User: What is the target, and where does the binder sit?

Expert: The target is adenylyl-sulfate kinase from Spirosoma, possibly just one domain of it. The binder, a nanobody, is modelled against a strand near the target's C-terminus, the loops on either side and a neighbouring helix. All structures and effects of sequence changes here are inferred from computer prediction, not measured.

User: Here are the sequences, each numbered sequentially along its chain.

Target: MNTNAIVIWLTGLSGAGKTTIAQELVRQLSRQGVKACNLDGDQLRKGLNANLSYSEADRTENVRRTAEVAKLMADNGIVPIVSLISPTQAMRSLARSIVSDHRFVLVYVNAPLALCEQRDVKQLYKKARLGLVTQFTGIDAAYEAPHDYDIELLTAYQDVLTCTASIQQYITHAYSTIDQ

Starting nanobody: QVQLQESGGGLVQAGGSLTLSCAVSGLTFSLIHMGWFRQAPGKEREFVAAIGSISGNTYYTDSVKGRFTISRDNAKNTVFLQMNSLKPEDTAVYYCAAADYGGPRSLRDGNIALYWGQGTQVTVSS

Co-folded model of the target and the binder:
Amino acid sequence: MNTNAIVIWLTGLSGAGKTTIAQELVRQLSRQGVKACNLDGDQLRKGLNANLSYSEADRTENVRRTAEVAKLMADNGIVPIVSLISPTQAMRSLARSIVSDHRFVLVYVNAPLALCEQRDVKQLYKKARLGLVTQFTGIDAAYEAPHDYDIELLTAYQDVLTCTASIQQYITHAYSTIDQ
Amino acid sequence: QVQLQESGGGLVQAGGSLTLSCAVSGLTFSLIHMGWFRQAPGKEREFVAAIGSISGNTYYTDSVKGRFTISRDNAKNTVFLQMNSLKPEDTAVYYCAAADYGGPRSLRDGNIALYWGQGTQVTVSS
Repeated sequence: MNTNAIVIWLTGLSGAGKTTIAQELVRQLSRQGVKACNLDGDQLRKGLNANLSYSEADRTENVRRTAEVAKLMADNGIVPIVSLISPTQAMRSLARSIVSDHRFVLVYVNAPLALCEQRDVKQLYKKARLGLVTQFTGIDAAYEAPHDYDIELLTAYQDVLTCTASIQQYITHAYSTIDQ
Repeated sequence: QVQLQESGGGLVQAGGSLTLSCAVSGLTFSLIHMGWFRQAPGKEREFVAAIGSISGNTYYTDSVKGRFTISRDNAKNTVFLQMNSLKPEDTAVYYCAAADYGGPRSLRDGNIALYWGQGTQVTVSS
């Protein structure tokens, strides 16, 4: 049995669809008998990361802690599925280095800013535009689109089931090439 | 039925230029990732260049950086490889490849299933 687990890391803007895709993927993997866990940035900030602000230093610490939890899960046969903005190349490189003993699969959840603002389910973009939330990625903090992603999901054109099917096809093919 | 048809190969002198084209049918072209691979006589097929669907991110193998440019025209369902400053070492059969999932990096790395064209010969004389 191959001991190297796959770590699925979803990056993208708030409102791009990361959490919805991650939750559906966990559900699908569970039905296949695969242990998986969604490590969601907003949920982690309600517990493990509750003491972290949105400063760049604390966003980096959020990424660091999330990657360390993902490593621990992967070491123990649980597929971590991270849904976290992780807006900079430096933050994503840090995550990759922390989980370097495992296959790090970077998933770019690519939705245009305008679509994310239109969705604005939690009113966060509205609050950011009014100045009630500062250092908000896409408004007054930068999002550096990744160039090193393994999977691109185009949520303006693809529904959640198409997106999860793309990730599952990648996983299936990757395990086939490893066993060879 | 998915079809990839390469064209534009031929014989060229070292230092010359060629443009390869690959017309794609049977897929929604604007949503697929495209790439070029090549296979020299007696060698394994190797990655040359890739271009992403919407993001348009490009990747090149080191030996062609600065000389080759991959581009796409979604209106014509066609991907191109502009090859400049050609060297005898570029002599190969060039294959067009497409992926309807994953991304251009995973296409490069062989981590996803690909559709293949039949290839077009490029010969660079010294």

Every substitution is in the nanobody and is judged against the best design so far. What does p.Gly103Lys do in CDR3?

Expert: Gly103 makes a backbone-to-backbone hydrogen bond with target Asp150. Lysine is predicted to impair binding severely, and the model cannot place the nanobody reliably. Such a close backbone approach may leave no room for a side chain.

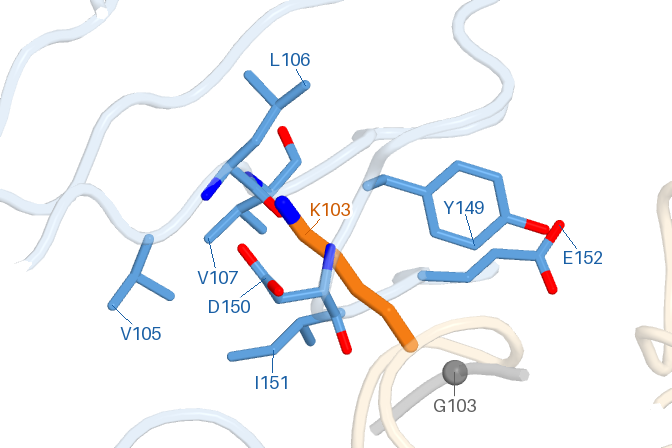
The p.Gly103Lys variant overlaid on the earlier pose near target Tyr149 to Glu152, with the old side chain gray, the new one orange and target residues blue. Dashes in these pictures mark polar contacts in a single prediction; the text follows the consensus of the predictions, so the two can differ.

User: And p.Tyr101Leu, also in CDR3?

Expert: Tyr101 lies against Ser166, Gln169 and Tyr170 of the target helix. Predicted affinity decreases sharply, and the pose becomes uncertain. Leucine probably cannot cover that surface as a flat ring does.

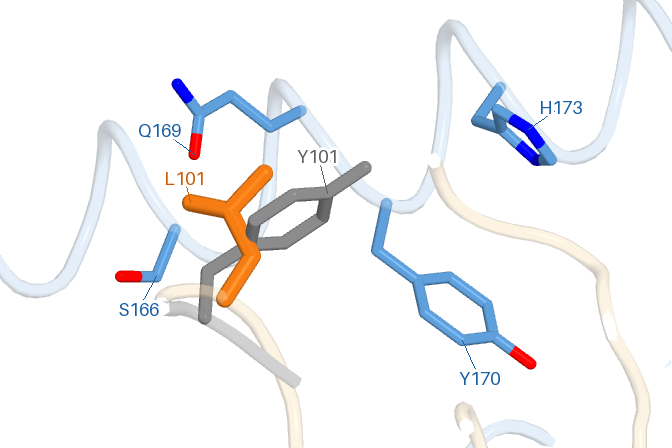
The p.Tyr101Leu variant overlaid on the earlier pose beside target Ser166, Gln169 and Tyr170.

User: What about p.Arg105Trp in the same loop?

Expert: Arg105 forms salt bridges with target Asp148 and Asp150 and hydrogen-bonds to the Asp148 backbone, although the target's like-charged Arg96 is close. The modelled interface deteriorates badly, with no dependable pose. A bulky, neutral ring likely suits this acidic patch poorly.

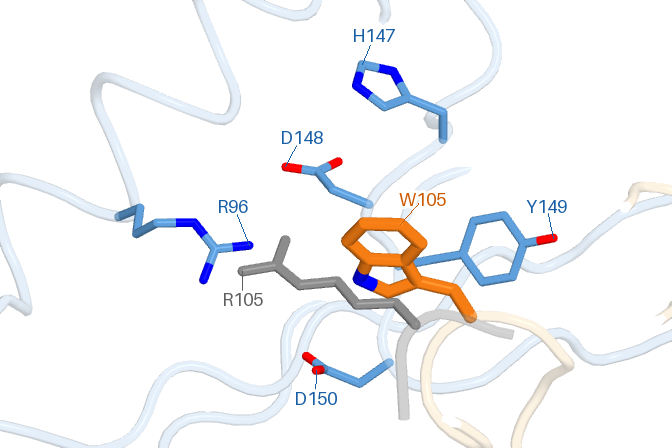
The p.Arg105Trp substitution near target Arg96, Asp148 and Asp150.

User: How does p.Tyr59Trp fare in CDR2?

Expert: Tyr59 hydrogen-bonds to the backbone of target His147. This substitution is predicted to improve binding and is carried forward. Trp59 trades that bond for contact with target His147 and Asp148, while binder Ser55 settles against target Tyr149. Broader coverage of the loop may be worth more than the lost bond.

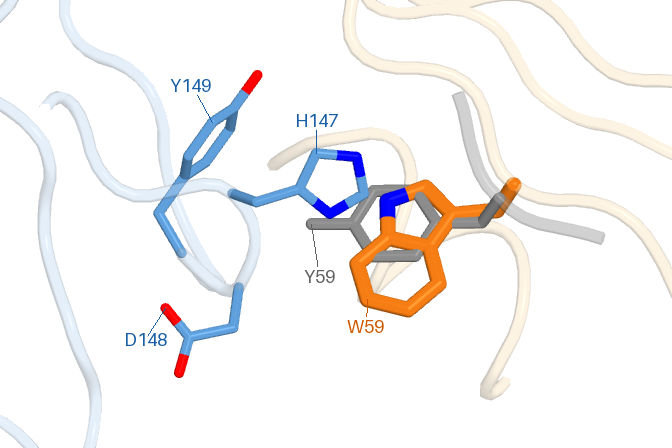
The p.Tyr59Trp substitution beside target His147, Asp148 and Tyr149.

User: What happens with p.Gly103Arg and p.Ile112Leu together?

Expert: Gly103 pairs with the target's Asp150 backbone, and Ile112, also in CDR3, rests on target Tyr170. The modelled interaction gets much weaker, and placement is unreliable. Crowding at 103 would fit the lysine result, but this round cannot separate the substitutions.

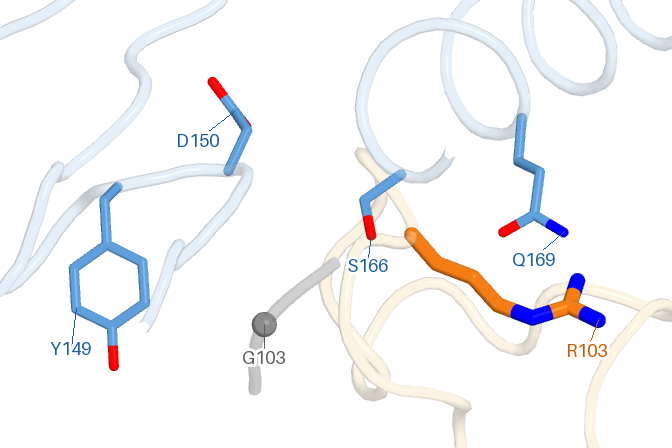
The p.Gly103Arg substitution overlaid on the earlier pose near target Tyr149, Asp150, Ser166 and Gln169.

User: And p.Gly103Ala alone?

Expert: This adds just a methyl group where the binder's backbone meets target Asp150. It is predicted to diminish binding greatly, leaving the pose unresolved. With small and long side chains faring alike, the position seems to need glycine's compactness or its unusual backbone angles.

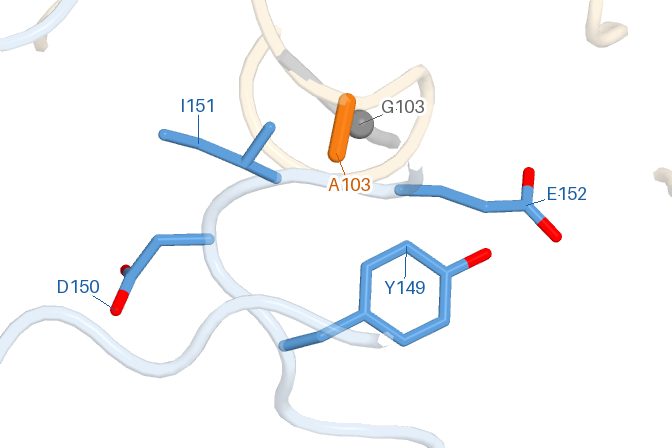
The p.Gly103Ala substitution beside target Tyr149, Asp150, Ile151 and Glu152.

User: What about p.Pro104Asp with p.Arg105Lys?

Expert: In CDR3, Pro104 leans on target Tyr149, while Arg105 has a salt bridge and a hydrogen bond to target Asp148. Predicted affinity decreases steeply, and no trustworthy pose emerges. Aspartate removes proline's rigidity and brings negative charge near an acidic stretch, while lysine lacks arginine's broad hydrogen-bonding tip. Either could be responsible.

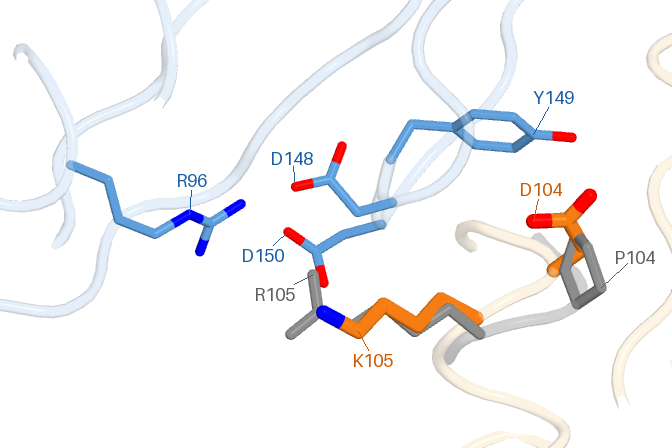
The p.Pro104Asp and p.Arg105Lys variant overlaid on the earlier pose near target Arg96, Asp148, Tyr149 and Asp150.

User: How does p.Asn57Lys do in CDR2?

Expert: Asn57 touches target His147 and hydrogen-bonds to the backbone of Pro146 and His147. With lysine, the modelled interface deteriorates markedly and the nanobody's position is in doubt. A long, charged side chain may not fit so close to the loop.

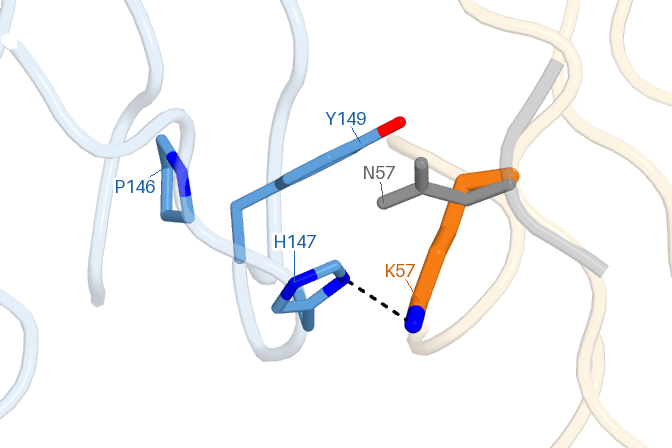
The p.Asn57Lys substitution beside target Pro146, His147 and Tyr149.

User: And p.Gly102Tyr in CDR3?

Expert: The Gly102 backbone hydrogen-bonds to that of target Glu152. Tyrosine is predicted to impair binding heavily, with no credible docking. A ring here probably obstructs the strand-like pairing between the chains.

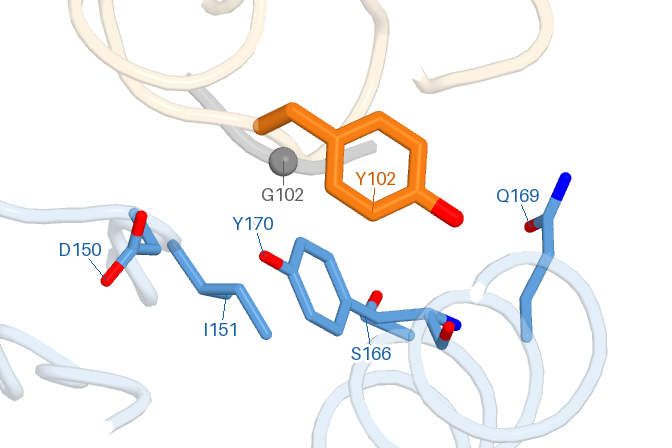
The p.Gly102Tyr substitution near target Asp150, Ile151, Ser166 and Tyr170.

User: What does p.Ser53Gly do in CDR2?

Expert: Ser53 hydrogen-bonds to target Glu152. The modelled interaction gets far weaker. Gly53 only grazes Glu152, and binder Ser55 loses its packing against target Tyr149, though binder Asn57 gains a hydrogen bond to that tyrosine. The serine hydroxyl likely anchors CDR2 to the glutamate.

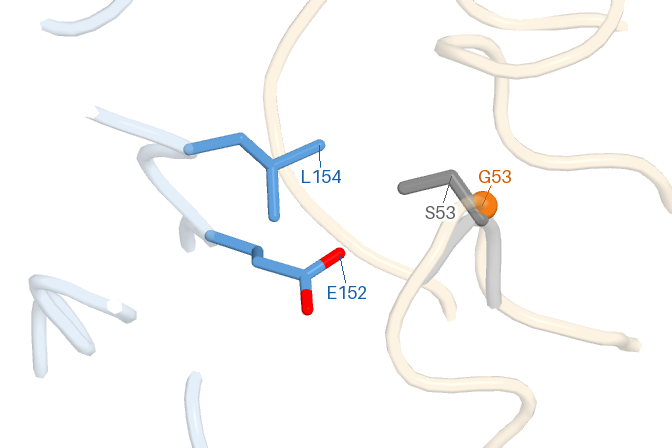
The p.Ser53Gly substitution near target Glu152 and Leu154.

User: What about p.Asn57Arg?

Expert: Asn57 still bonds to the target backbone at Pro146 and His147. Arginine is predicted to diminish binding drastically, and the model settles on no reliable arrangement. As with lysine, length or positive charge may be the obstacle.

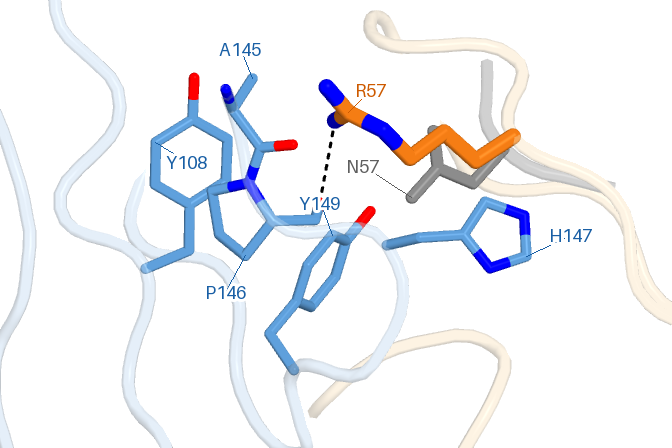
The p.Asn57Arg substitution near target Tyr108, Pro146, His147 and Tyr149.

User: And p.Leu31Met in CDR1?

Expert: Leu31 sits against target Tyr157. Predicted affinity decreases substantially. Yet Met31 keeps that contact and also reaches target Leu154 and Gln158, so the contacts do not explain the result. Touching more of the target need not mean a better fit.

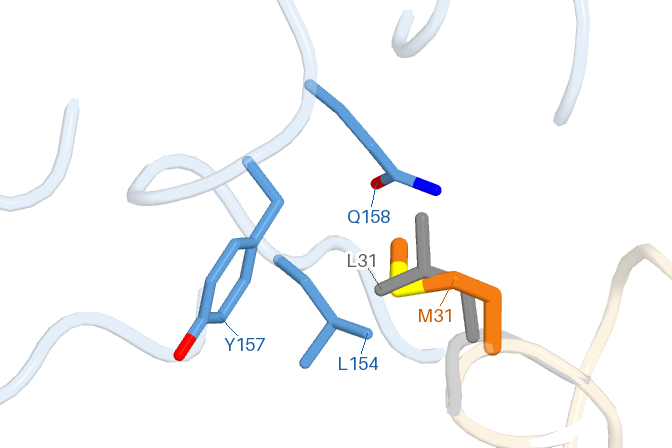
The p.Leu31Met substitution beside target Leu154, Tyr157 and Gln158.

User: How do p.Leu31Ile and p.Ser106Tyr fare together?

Expert: Leu31 meets target Tyr157. Ser106, in CDR3, nestles against target Asp150 and Tyr170 and hydrogen-bonds to the Asp150 backbone. The modelled interface deteriorates severely, and the pose is uncertain. Tyrosine may overfill serine's niche, but isoleucine's different branching could also contribute.

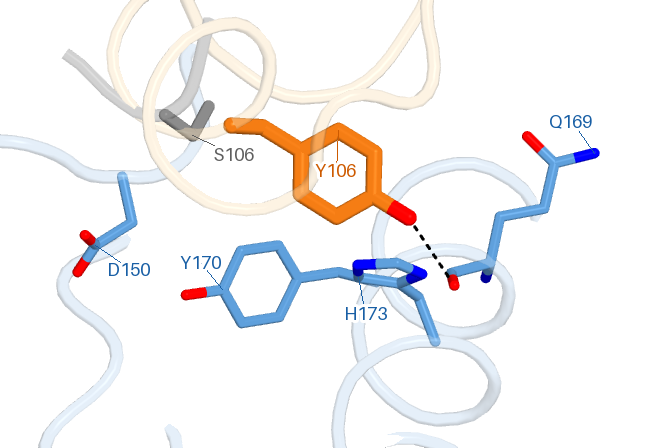
The p.Ser106Tyr substitution near target Asp150, Gln169, Tyr170 and His173.

User: What happens with p.Ser55Ala in CDR2?

Expert: Ser55 touches target Tyr149, hydrogen-bonds to Tyr149 and Glu152, and also bonds to Glu152 through its backbone. The modelled interaction gets stronger, so alanine joins Trp59 in the best design so far.

Ala55 keeps the Tyr149 packing and the backbone bond. Binder Asn57 now touches and hydrogen-bonds to Tyr149, giving up its bond to target Pro146, and binder Asn111 loses a backbone bond to target His173. Removing the hydroxyl may free Tyr149 to partner with Asn57.

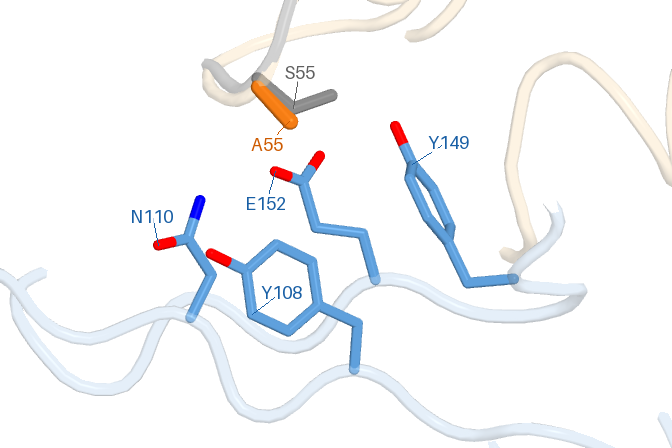
The p.Ser55Ala substitution near target Tyr108, Asn110, Tyr149 and Glu152.

User: And p.Asn57Thr with p.Ile112Val?

Expert: Asn57 now lies against target His147 and Tyr149, hydrogen-bonding to the latter, and Ile112 rests on target Tyr170. The pair is predicted to boost binding, and both are carried forward. Thr57 preserves asparagine's contacts, while Val112 stays on Tyr170 and adds a backbone hydrogen bond to target His173. Compact, branched side chains may fit more snugly, though neither can be credited alone.

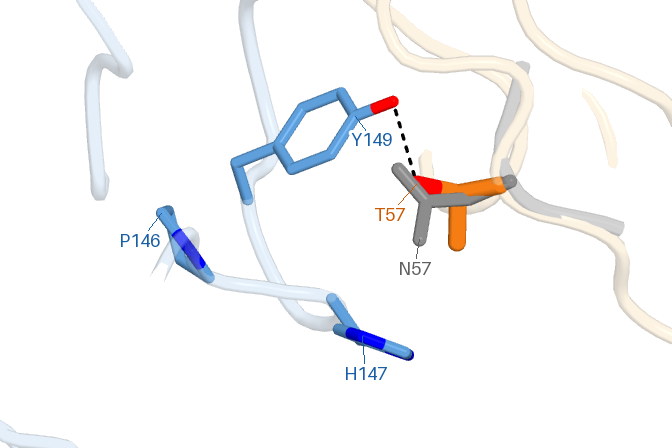
The p.Asn57Thr substitution beside target Pro146, His147 and Tyr149.

User: What about p.Tyr101Glu with p.Gly102Asp?

Expert: Tyr101 covers target Ser166, Gln169 and Tyr170, and Gly102 pairs with the target's Glu152 backbone. Predicted affinity decreases dramatically, without a believable pose. Losing the ring, crowding the backbone and adding negative charge near the acidic strand are all plausible causes.

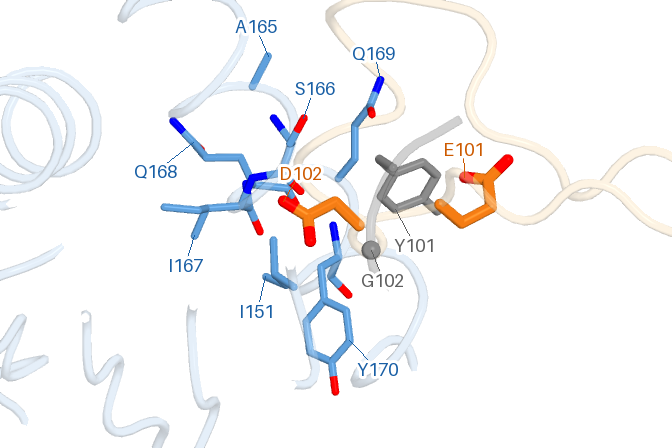
The p.Tyr101Glu and p.Gly102Asp variant overlaid on the earlier pose near target Ile151, Ser166, Gln169 and Tyr170.

User: How does p.Tyr101Trp do?

Expert: Tyr101 spans the same helical patch, target Ser166, Gln169 and Tyr170. The modelled interaction gets much weaker, and the docking is unreliable. Aromatic character alone appears insufficient. Since leucine also fares poorly, tyrosine's particular size and shape, or its hydroxyl, may matter.

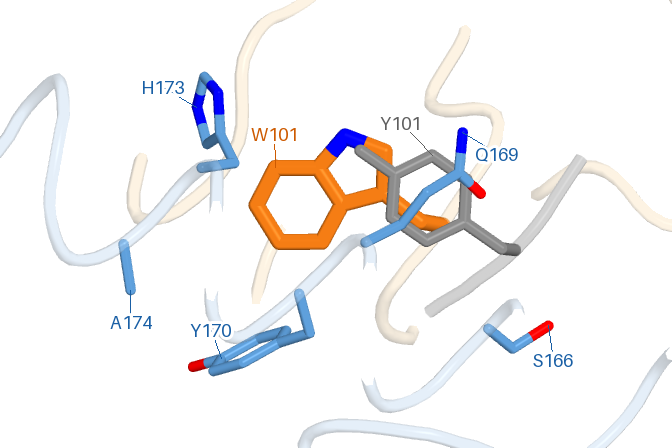
The p.Tyr101Trp substitution beside target Ser166, Gln169, Tyr170 and His173.

User: And p.Tyr101Ile with p.Ala113Val?

Expert: Tyr101 lies along the target helix, and Ala113, in CDR3, just brushes target His173. The pair is predicted to impair binding greatly, leaving placement in doubt. Losing tyrosine would fit the other results at 101, but valine's share is unknown.

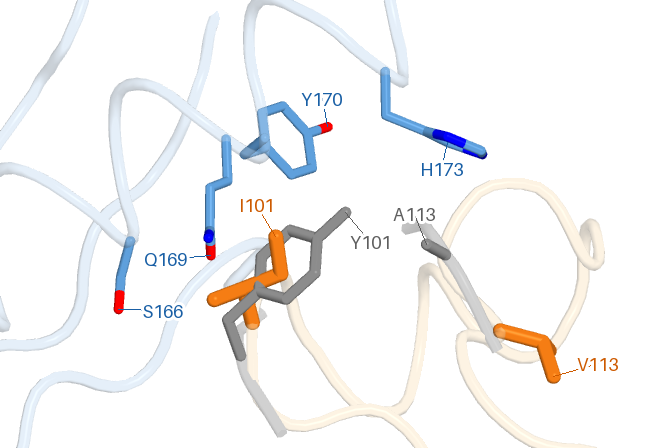
The p.Tyr101Ile and p.Ala113Val variant overlaid on the earlier pose near target Ser166, Gln169, Tyr170 and His173.

User: Which design is best overall?

Expert: The one carrying p.Ser55Ala, p.Asn57Thr, p.Tyr59Trp and p.Ile112Val. Its predicted binding is far better than the starting nanobody's, and its interface is modelled with confidence.

Final nanobody: QVQLQESGGGLVQAGGSLTLSCAVSGLTFSLIHMGWFRQAPGKEREFVAAIGSIAGTTWYTDSVKGRFTISRDNAKNTVFLQMNSLKPEDTAVYYCAAADYGGPRSLRDGNVALYWGQGTQVTVSS

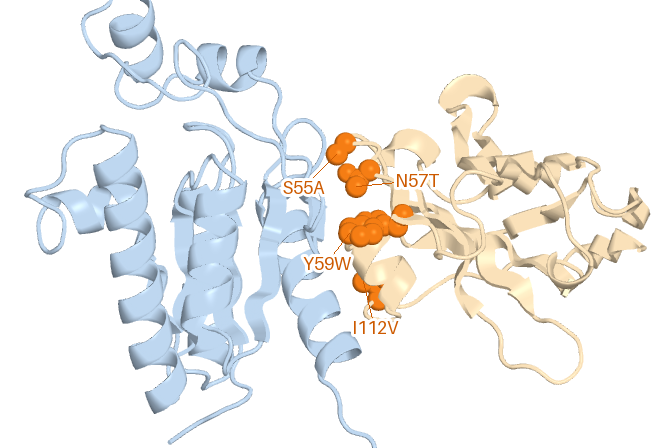
The whole final complex, with the target pale blue, the binder pale orange and side chains that differ from the start as orange spheres.

User: So what does this target want from a binder?

Expert: The predictions favor a CDR3 that pairs its backbone with target Asp150 and Glu152 through Gly102 and Gly103, with Tyr101 against the target helix. They favor keeping Arg105 by target Asp148, although its salt bridges are absent from the final model. Pro104 on target Tyr149 and Ser106 by target Asp150 also look worth keeping, but are changed only in paired substitutions.

In CDR2, they favor Ser53's hydroxyl for target Glu152, a small alanine at 55 against target Tyr149, and a broad tryptophan at 59 over target Asp148. A short polar threonine at 57 is favored together with a compact valine at 112, which meets target Tyr170. In CDR1, leucine at 31 is preferred against target Tyr157.

The changes to avoid, by these predictions, are adding side chains at binder positions 102 or 103, replacing Tyr101, removing the hydroxyl at 53, and placing long basic residues at 57, tryptophan at 105 or methionine at 31.